User: The binder covers a patch of strands and loops, edged by helices, on a putative bacterial DNA-binding protein of the MmcQ/YjbR family.

Target: MSALDTLLAHALTYPEAWEDHPWGETVVKVRQKIFVFLGREAGEGCHVTVKLPRSGPFALDMPNVAATGYGLGRAGWVTAKFAAGEDVPLDLLRGWVKESYQAVAPKKLATLLGA

Starting minibinder: GELVDLDKIFIEVTSEDGDAFLDFAFIRQDDDGSVDVYVDVDVTADTEFTVTVYYGGKVLAEVTVSVEYEEEYPTFSVEISIEDLNPASIEANQ

Modelled complex:
């Protein structure tokens, strides 16, 4: 199971999360809002885009993480890129998906996750 | 045509009363050289908002949309197609 497949499956466990493919891209939404963008890089690499209002500053210190382009970085979005064969820190990324869901989802749904 | 540098693209959402906000966006360059922009905008009231797409600080496209606020569905999607991009011409026009 690929890293992207693993993160997609994880994102879909959150309340009212659903998968969509605008223009063939893979996103996970809660209600109308995207909280995870999952993409393939050339070859077998991948990238993950999430909203990190709390972890963003620490995430951006990592060499493969940058503020998301097009102005989205101002809203707290970051993109992490992984080359083909690179170790993907799935436990870390699952935590980031959770933070992103909590930032994007209606407060009522976010409180179902506890803490 | 030449490929544009997508890293030079910046998206802004504006409204007179501050009732519209950029939610998410992504961009794809198609094989024919056109650039497609998908933008989700959240609104908090009946409003008119403008999505402006910049390249290197210069306006490439601008779309103004009038919407009616719906509490359950406050997010509106805007798609903008920008055709016939020539990065050399855009940069020279500074």
């Amino acid at each position: 199971m690929s890293a992207l497949d693993t993160l997609l499956a994880h994102a879909l466990t959150y309340p009212e999360a659903w998968e969509d493919h605008p223009w063939g891209e893979t996103v996970v939404k809660v209600r109308q809002k995207i909280f995870v963008f999952l993409g393939r890089e050339a070859g077998e690499g991948c990238h993950v885009t999430v909203k990190l209002p709390r972890s963003g500053p620490f995430a951006l210190d990592m060499p493969n993480v940058a503020a998301t382009g097009y102005g989205l970085g101002r809203a707290g979005w970051v993109t992490a890129k992984f080359a083909a064969g690179e170790d993907v820190p799935l436990d870390l990324l699952r935590g980031w998906v959770k933070e992103s869901y909590q930032a994007v989802a209606p407060k009522k749904l976010a409180t179902l996750l506890g803490a | 045509g030449e490929l544009v540098d997508l890293d030079k693209i910046f998206i802004e959402v504006t409204s007179e009363d501050g009732d519209a906000f950029l939610d998410f966006a992504f961009i794809r360059q198609d094989d024919d050289g056109s650039v497609d922009v998908y933008v989700d905008v959240d609104v908090t009231a009946d409003t008119e908002f403008t999505v402006t797409v910049y390249y290197g600080g210069k306006v490439l496209a601008e779309v103004t949309v009038s919407v009616e606020y719906e509490e359950e569905y406050p997010t509106f999607s805007v798609e903008i197609s920008i055709e016939d991009l020539n990065p050399a011409s855009i940069e020279a026009n500074q």

How do they meet?

Advisor: The binder's second strand lays F24 against target I34, F37, T49, L72 and W77, and F26 against target P22, W23, E25 and F37. Its first strand runs alongside target Y70. All structures and binding effects here are predicted, not measured.

User: Is D23→E + F24→Y in the binder an upgrade over the starting design?

Advisor: No, it's a large predicted downgrade, with no reliable pose. D23 originally touches target K33. Glutamate lengthens that side chain, while tyrosine brings a hydroxyl into F24's mostly nonpolar surroundings. Either could be responsible.

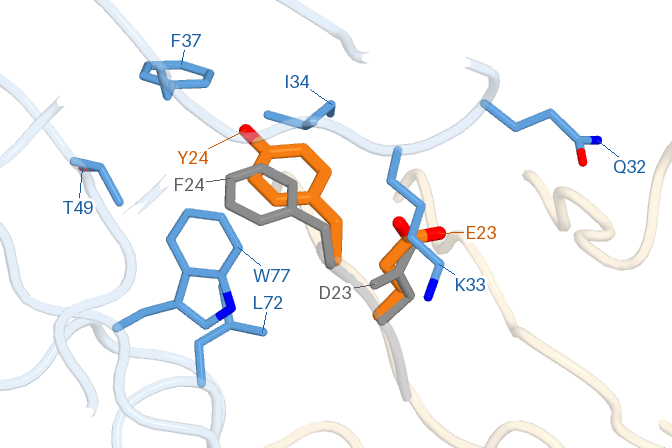
D23→E + F24→Y overlaid on the earlier pose near target K33, I34, F37 and W77, with old side chains gray, new ones orange and target residues blue. Each close-up shows one of several predicted models, with close polar atoms joined by dashes; some don't hold up in repeat predictions, and the text doesn't count them.

User: Is A25→E + P74→S a gain or a loss?

Advisor: Seemingly a heavy loss, and the predicted pose is uncertain. A25 only grazes target Y70 and L72, as loop residue P74 does target Q32. A charge beside hydrophobic residues or a floppier loop might explain it.

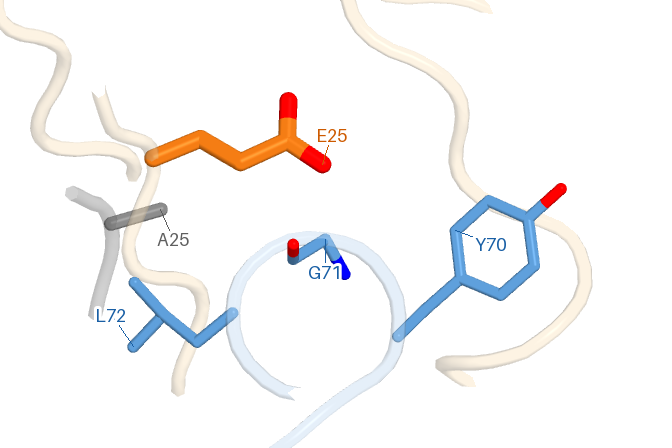
A25→E beside target Y70, G71 and L72.

User: Briefly: F24→M + F26→M and binding?

Advisor: No appreciable predicted effect, so the starting design stays. M24 loses target T49 but retains F24's other partners, and M26 keeps all of F26's. Flexible, nonpolar methionines apparently cover similar ground.

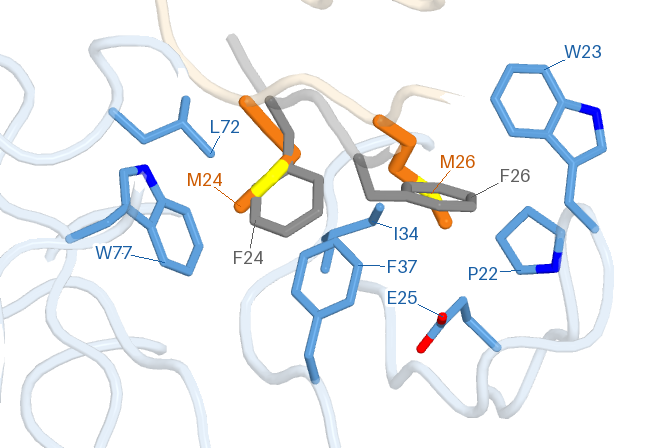
F24→M + F26→M against target W23, I34, F37 and W77.

User: Can I27→V + Y73→G be regarded as beneficial?

Advisor: Yes, the predictions favor it, and this mutant becomes the incumbent, the best design so far. The smaller V27 still rests on target Y70 from the second strand, while loop residue G73 gives up most of tyrosine's contact with target Q32. The contacts don't explain the gain.

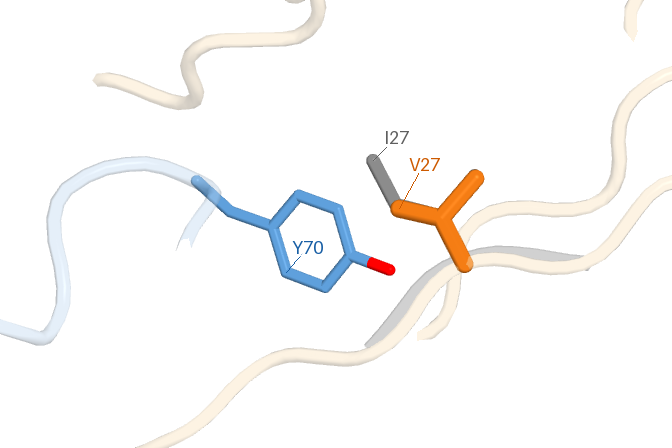
I27→V next to target Y70.

User: Would you expect F10→T + R28→F to loosen the hold?

Advisor: Yes, the modelled hold loosens. F10's broad first-strand contact with the target around G71 and R74 dwindles with threonine. F28 loses arginine's packing and hydrogen bond to target W23, and binder D36 also leaves that residue. Both sides of the interface thin out, so the blame can't be assigned.

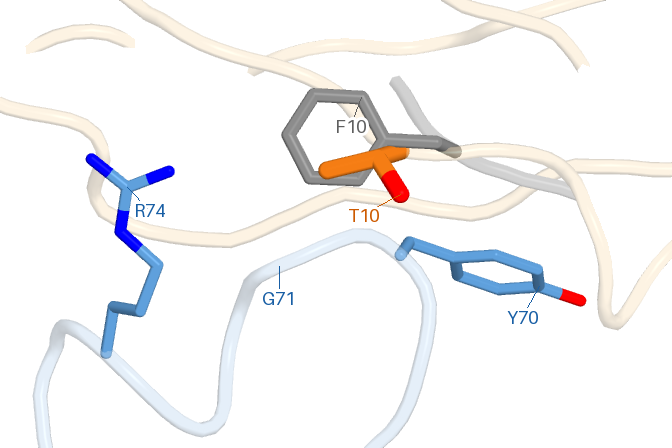
F10→T near target Y70, G71 and R74.

User: Is F24→M alone an upgrade over the incumbent?

Advisor: No, it's a predicted downgrade. Methionine loses target F37 and T49, and neighboring contacts slip, despite a new salt bridge from binder E12 to target R74. The ring probably fills this site better, though the earlier double methionine mutant suggests the cost depends on context.

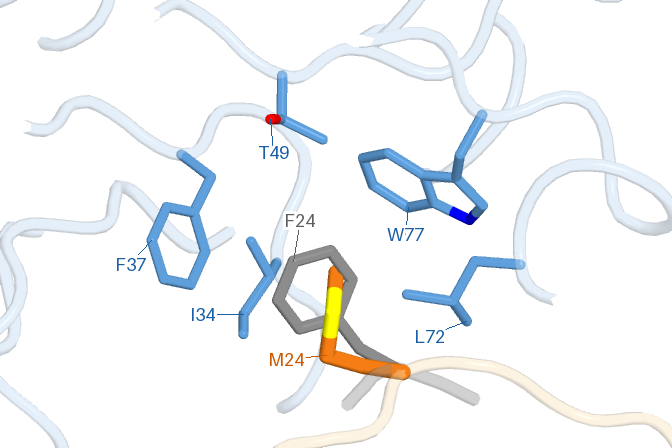
F24→M among target I34, F37, T49, L72 and W77.

User: Gain or loss for L22→D + R28→P?

Advisor: A steep predicted loss, with no dependable placement. Aspartate puts a charge where L22 meets target L72. Proline removes the arginine that holds target W23, along with a backbone NH, which may disrupt the second strand.

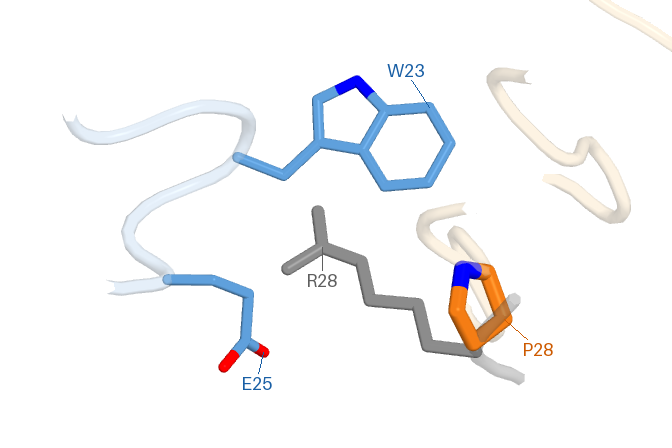
R28→P overlaid on the earlier pose near target W23 and E25.

User: Briefly: F21→E + D23→Q?

Advisor: It improves predicted binding and becomes the incumbent. Position 21 has no lasting target contact before or after. Q23 stays against target K33 and adds a hydrogen bond to the backbone of target I34. Its longer, neutral amide plausibly helps, though neither substitution is tested alone.

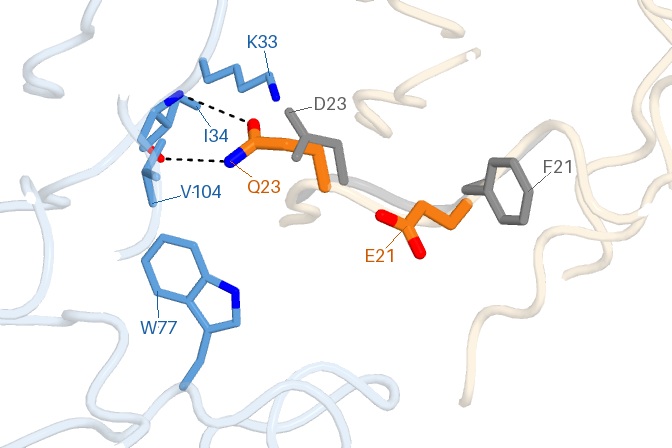
F21→E + D23→Q near target K33, I34, W77 and V104.

User: Is F26→Q + E72→N beneficial for engaging the target?

Advisor: No, it's predicted to be highly detrimental. Q26 hydrogen-bonds to target E25 but abandons P22 and F37, and binder F24 loses target T49, L72 and W77. New polar links, including one from loop residue N72 to target R31, apparently can't replace that hydrophobic packing.

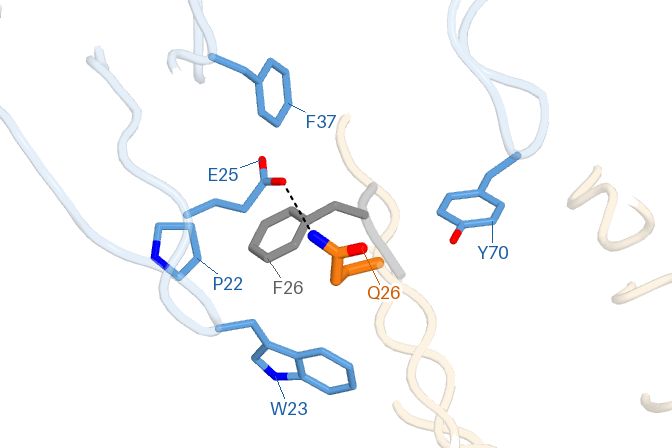
F26→Q near target P22, W23, E25 and F37.

User: Should R28→S + D42→H loosen the hold?

Advisor: Yes, severely in the model, which finds no convincing pose. Serine is probably too short for arginine's hold on target W23, and histidine removes the third-strand negative charge that pairs with target K33.

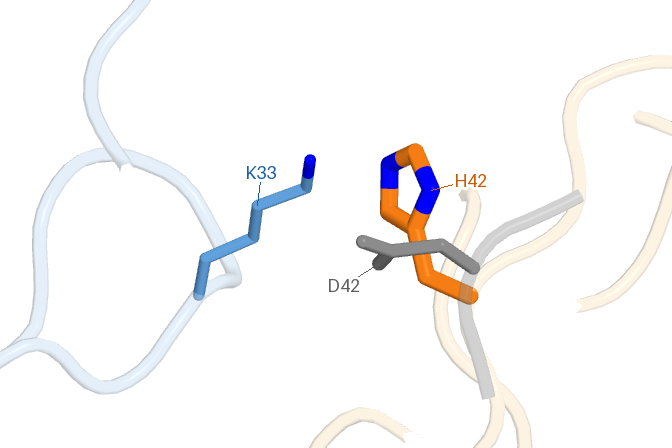
D42→H beside target K33.

User: Is Y38→L an upgrade?

Advisor: Yes, a large predicted upgrade, and the new incumbent. On the third strand, leucine keeps tyrosine's contact with target W23 but releases P22. Binder F26 now also reaches target V27 and I34, and binder Q23 gains a backbone hydrogen bond with target W77. The smaller side chain may let the second strand settle closer, outweighing the hydrogen bonds that binder R28 and E79 lose to target W23.

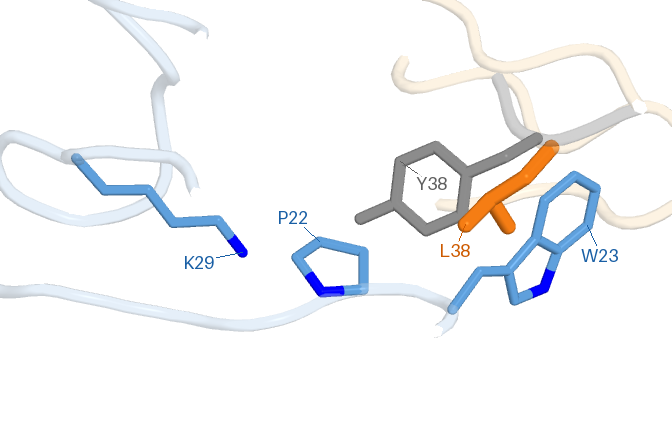
Y38→L near target P22, W23 and K29.

User: Is D32→N a gain or a loss?

Advisor: Seemingly neither; the prediction is a wash, and the incumbent stays. This loop position has no steady contact with the target either way, so its charge probably matters little.

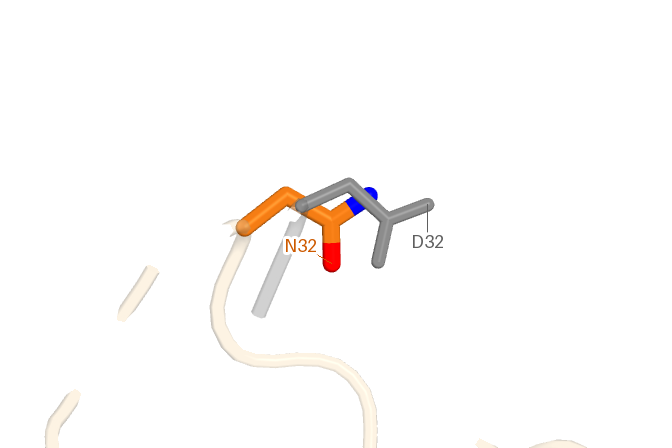
D32→N, with no target residue close enough to draw.

User: Briefly: F10→Y + F26→M?

Advisor: No real predicted effect, so it isn't carried forward. Y10 preserves the ring's packing on target G71 and R74 and adds a hydrogen bond to R74. M26 loses target V27 and I34 but keeps the other partners. The two may offset each other, or both may be minor.

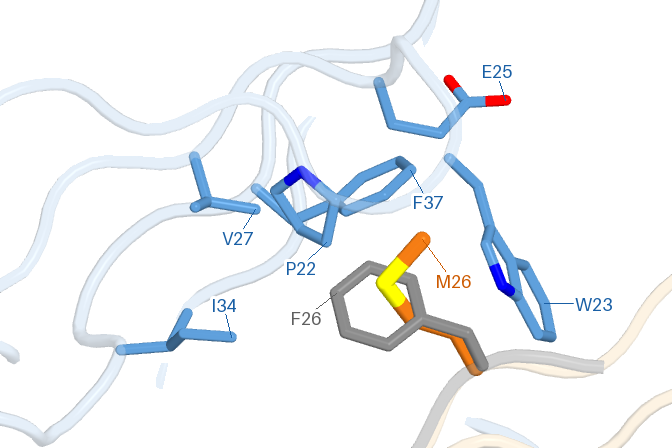
F26→M among target P22, W23, V27, I34 and F37.

User: Can D36→E be called beneficial?

Advisor: No, it's computed to be inconsequential, and D36 stays. Both acids lean on target W23 from the third strand, so extra length seems to add nothing.

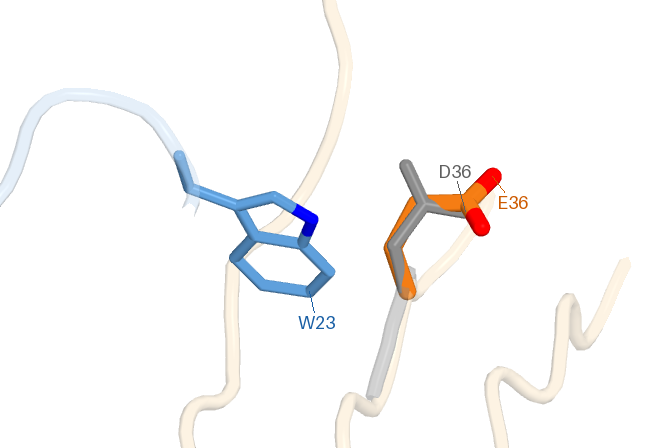
D36→E against target W23.

User: Would you expect I11→Y + V37→I to loosen the hold?

Advisor: Yes, it loosens greatly in the prediction, leaving the pose in doubt. In the incumbent, I11 packs against target Y70 and shares a backbone hydrogen bond with it, while V37 just brushes target W23. Added bulk at either position could disturb the fit or the binder's fold.

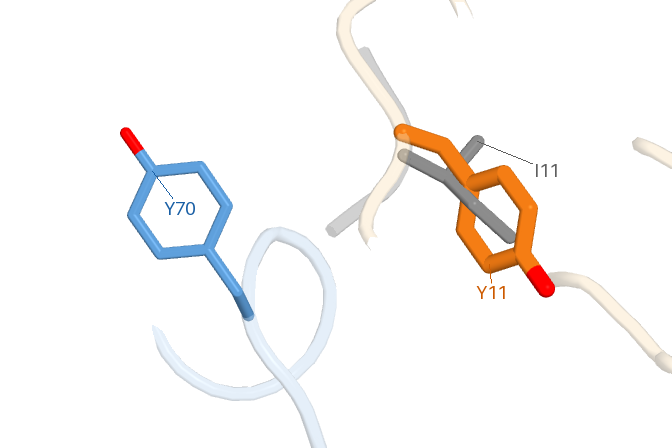
I11→Y beside target Y70.

User: Is F24→W + F26→L an upgrade?

Advisor: No, it's a major predicted downgrade. W24 retains all of phenylalanine's partners, but L26 holds only target P22 and W23, and binder E79 loses target W23. Leucine may lack the reach, although crowding by tryptophan is also possible.

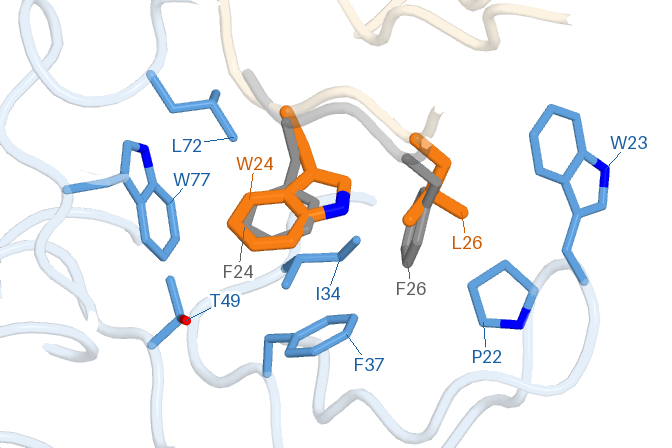
F24→W + F26→L against target W23, I34, F37 and W77.

User: Gain or loss for F26→V + E72→Y?

Advisor: Seemingly a large loss in predicted binding. V26 touches only target W23. Y72 finds target P106, but binder T75 loses its backbone hydrogen bond to target Q32. Valine's short reach is a likely contributor, though it isn't isolated.

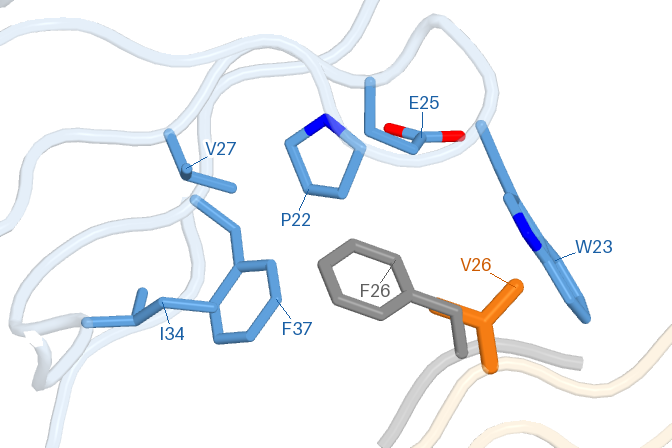
F26→V near target P22, W23, V27, I34 and F37.

User: Which design comes out best, and what does this target want?

Advisor: The best carries I27→V + Y73→G + F21→E + D23→Q + Y38→L. It has a confidently modelled interface and is predicted to bind far better than the start.

Final sequence: GELVDLDKIFIEVTSEDGDAELQFAFVRQDDDGSVDVLVDVDVTADTEFTVTVYYGGKVLAEVTVSVEYEEEGPTFSVEISIEDLNPASIEANQ

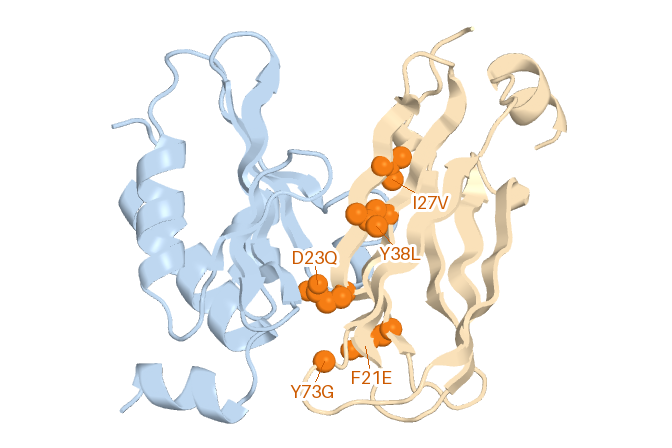
The final complex, with the target pale blue, the binder pale orange and substituted side chains as orange spheres.

The predictions favor a second strand anchored by two phenylalanines: F24 against target I34, F37, L72 and W77, and F26 spanning target P22, W23, V27 and F37. Methionine is a conditional substitute at 24 and appears tolerated at 26. Beside target W23, binder position 38 does much better with leucine than tyrosine, the clearest single gain.

Around that core, the favored design has an aromatic ring at 10 against target G71 and R74, aliphatic I11 and V27 on target Y70, and L22 on target L72. Binder Q23 bonds to the target's backbone, R28 rests on target W23, and acidic D42 pairs with target K33.

The predictions discourage shorter or polar side chains at 26, tyrosine or tryptophan at 24, and replacing R28, though all those warnings come from paired substitutions. Extra polar contacts do not appear to make up for lost packing in the center.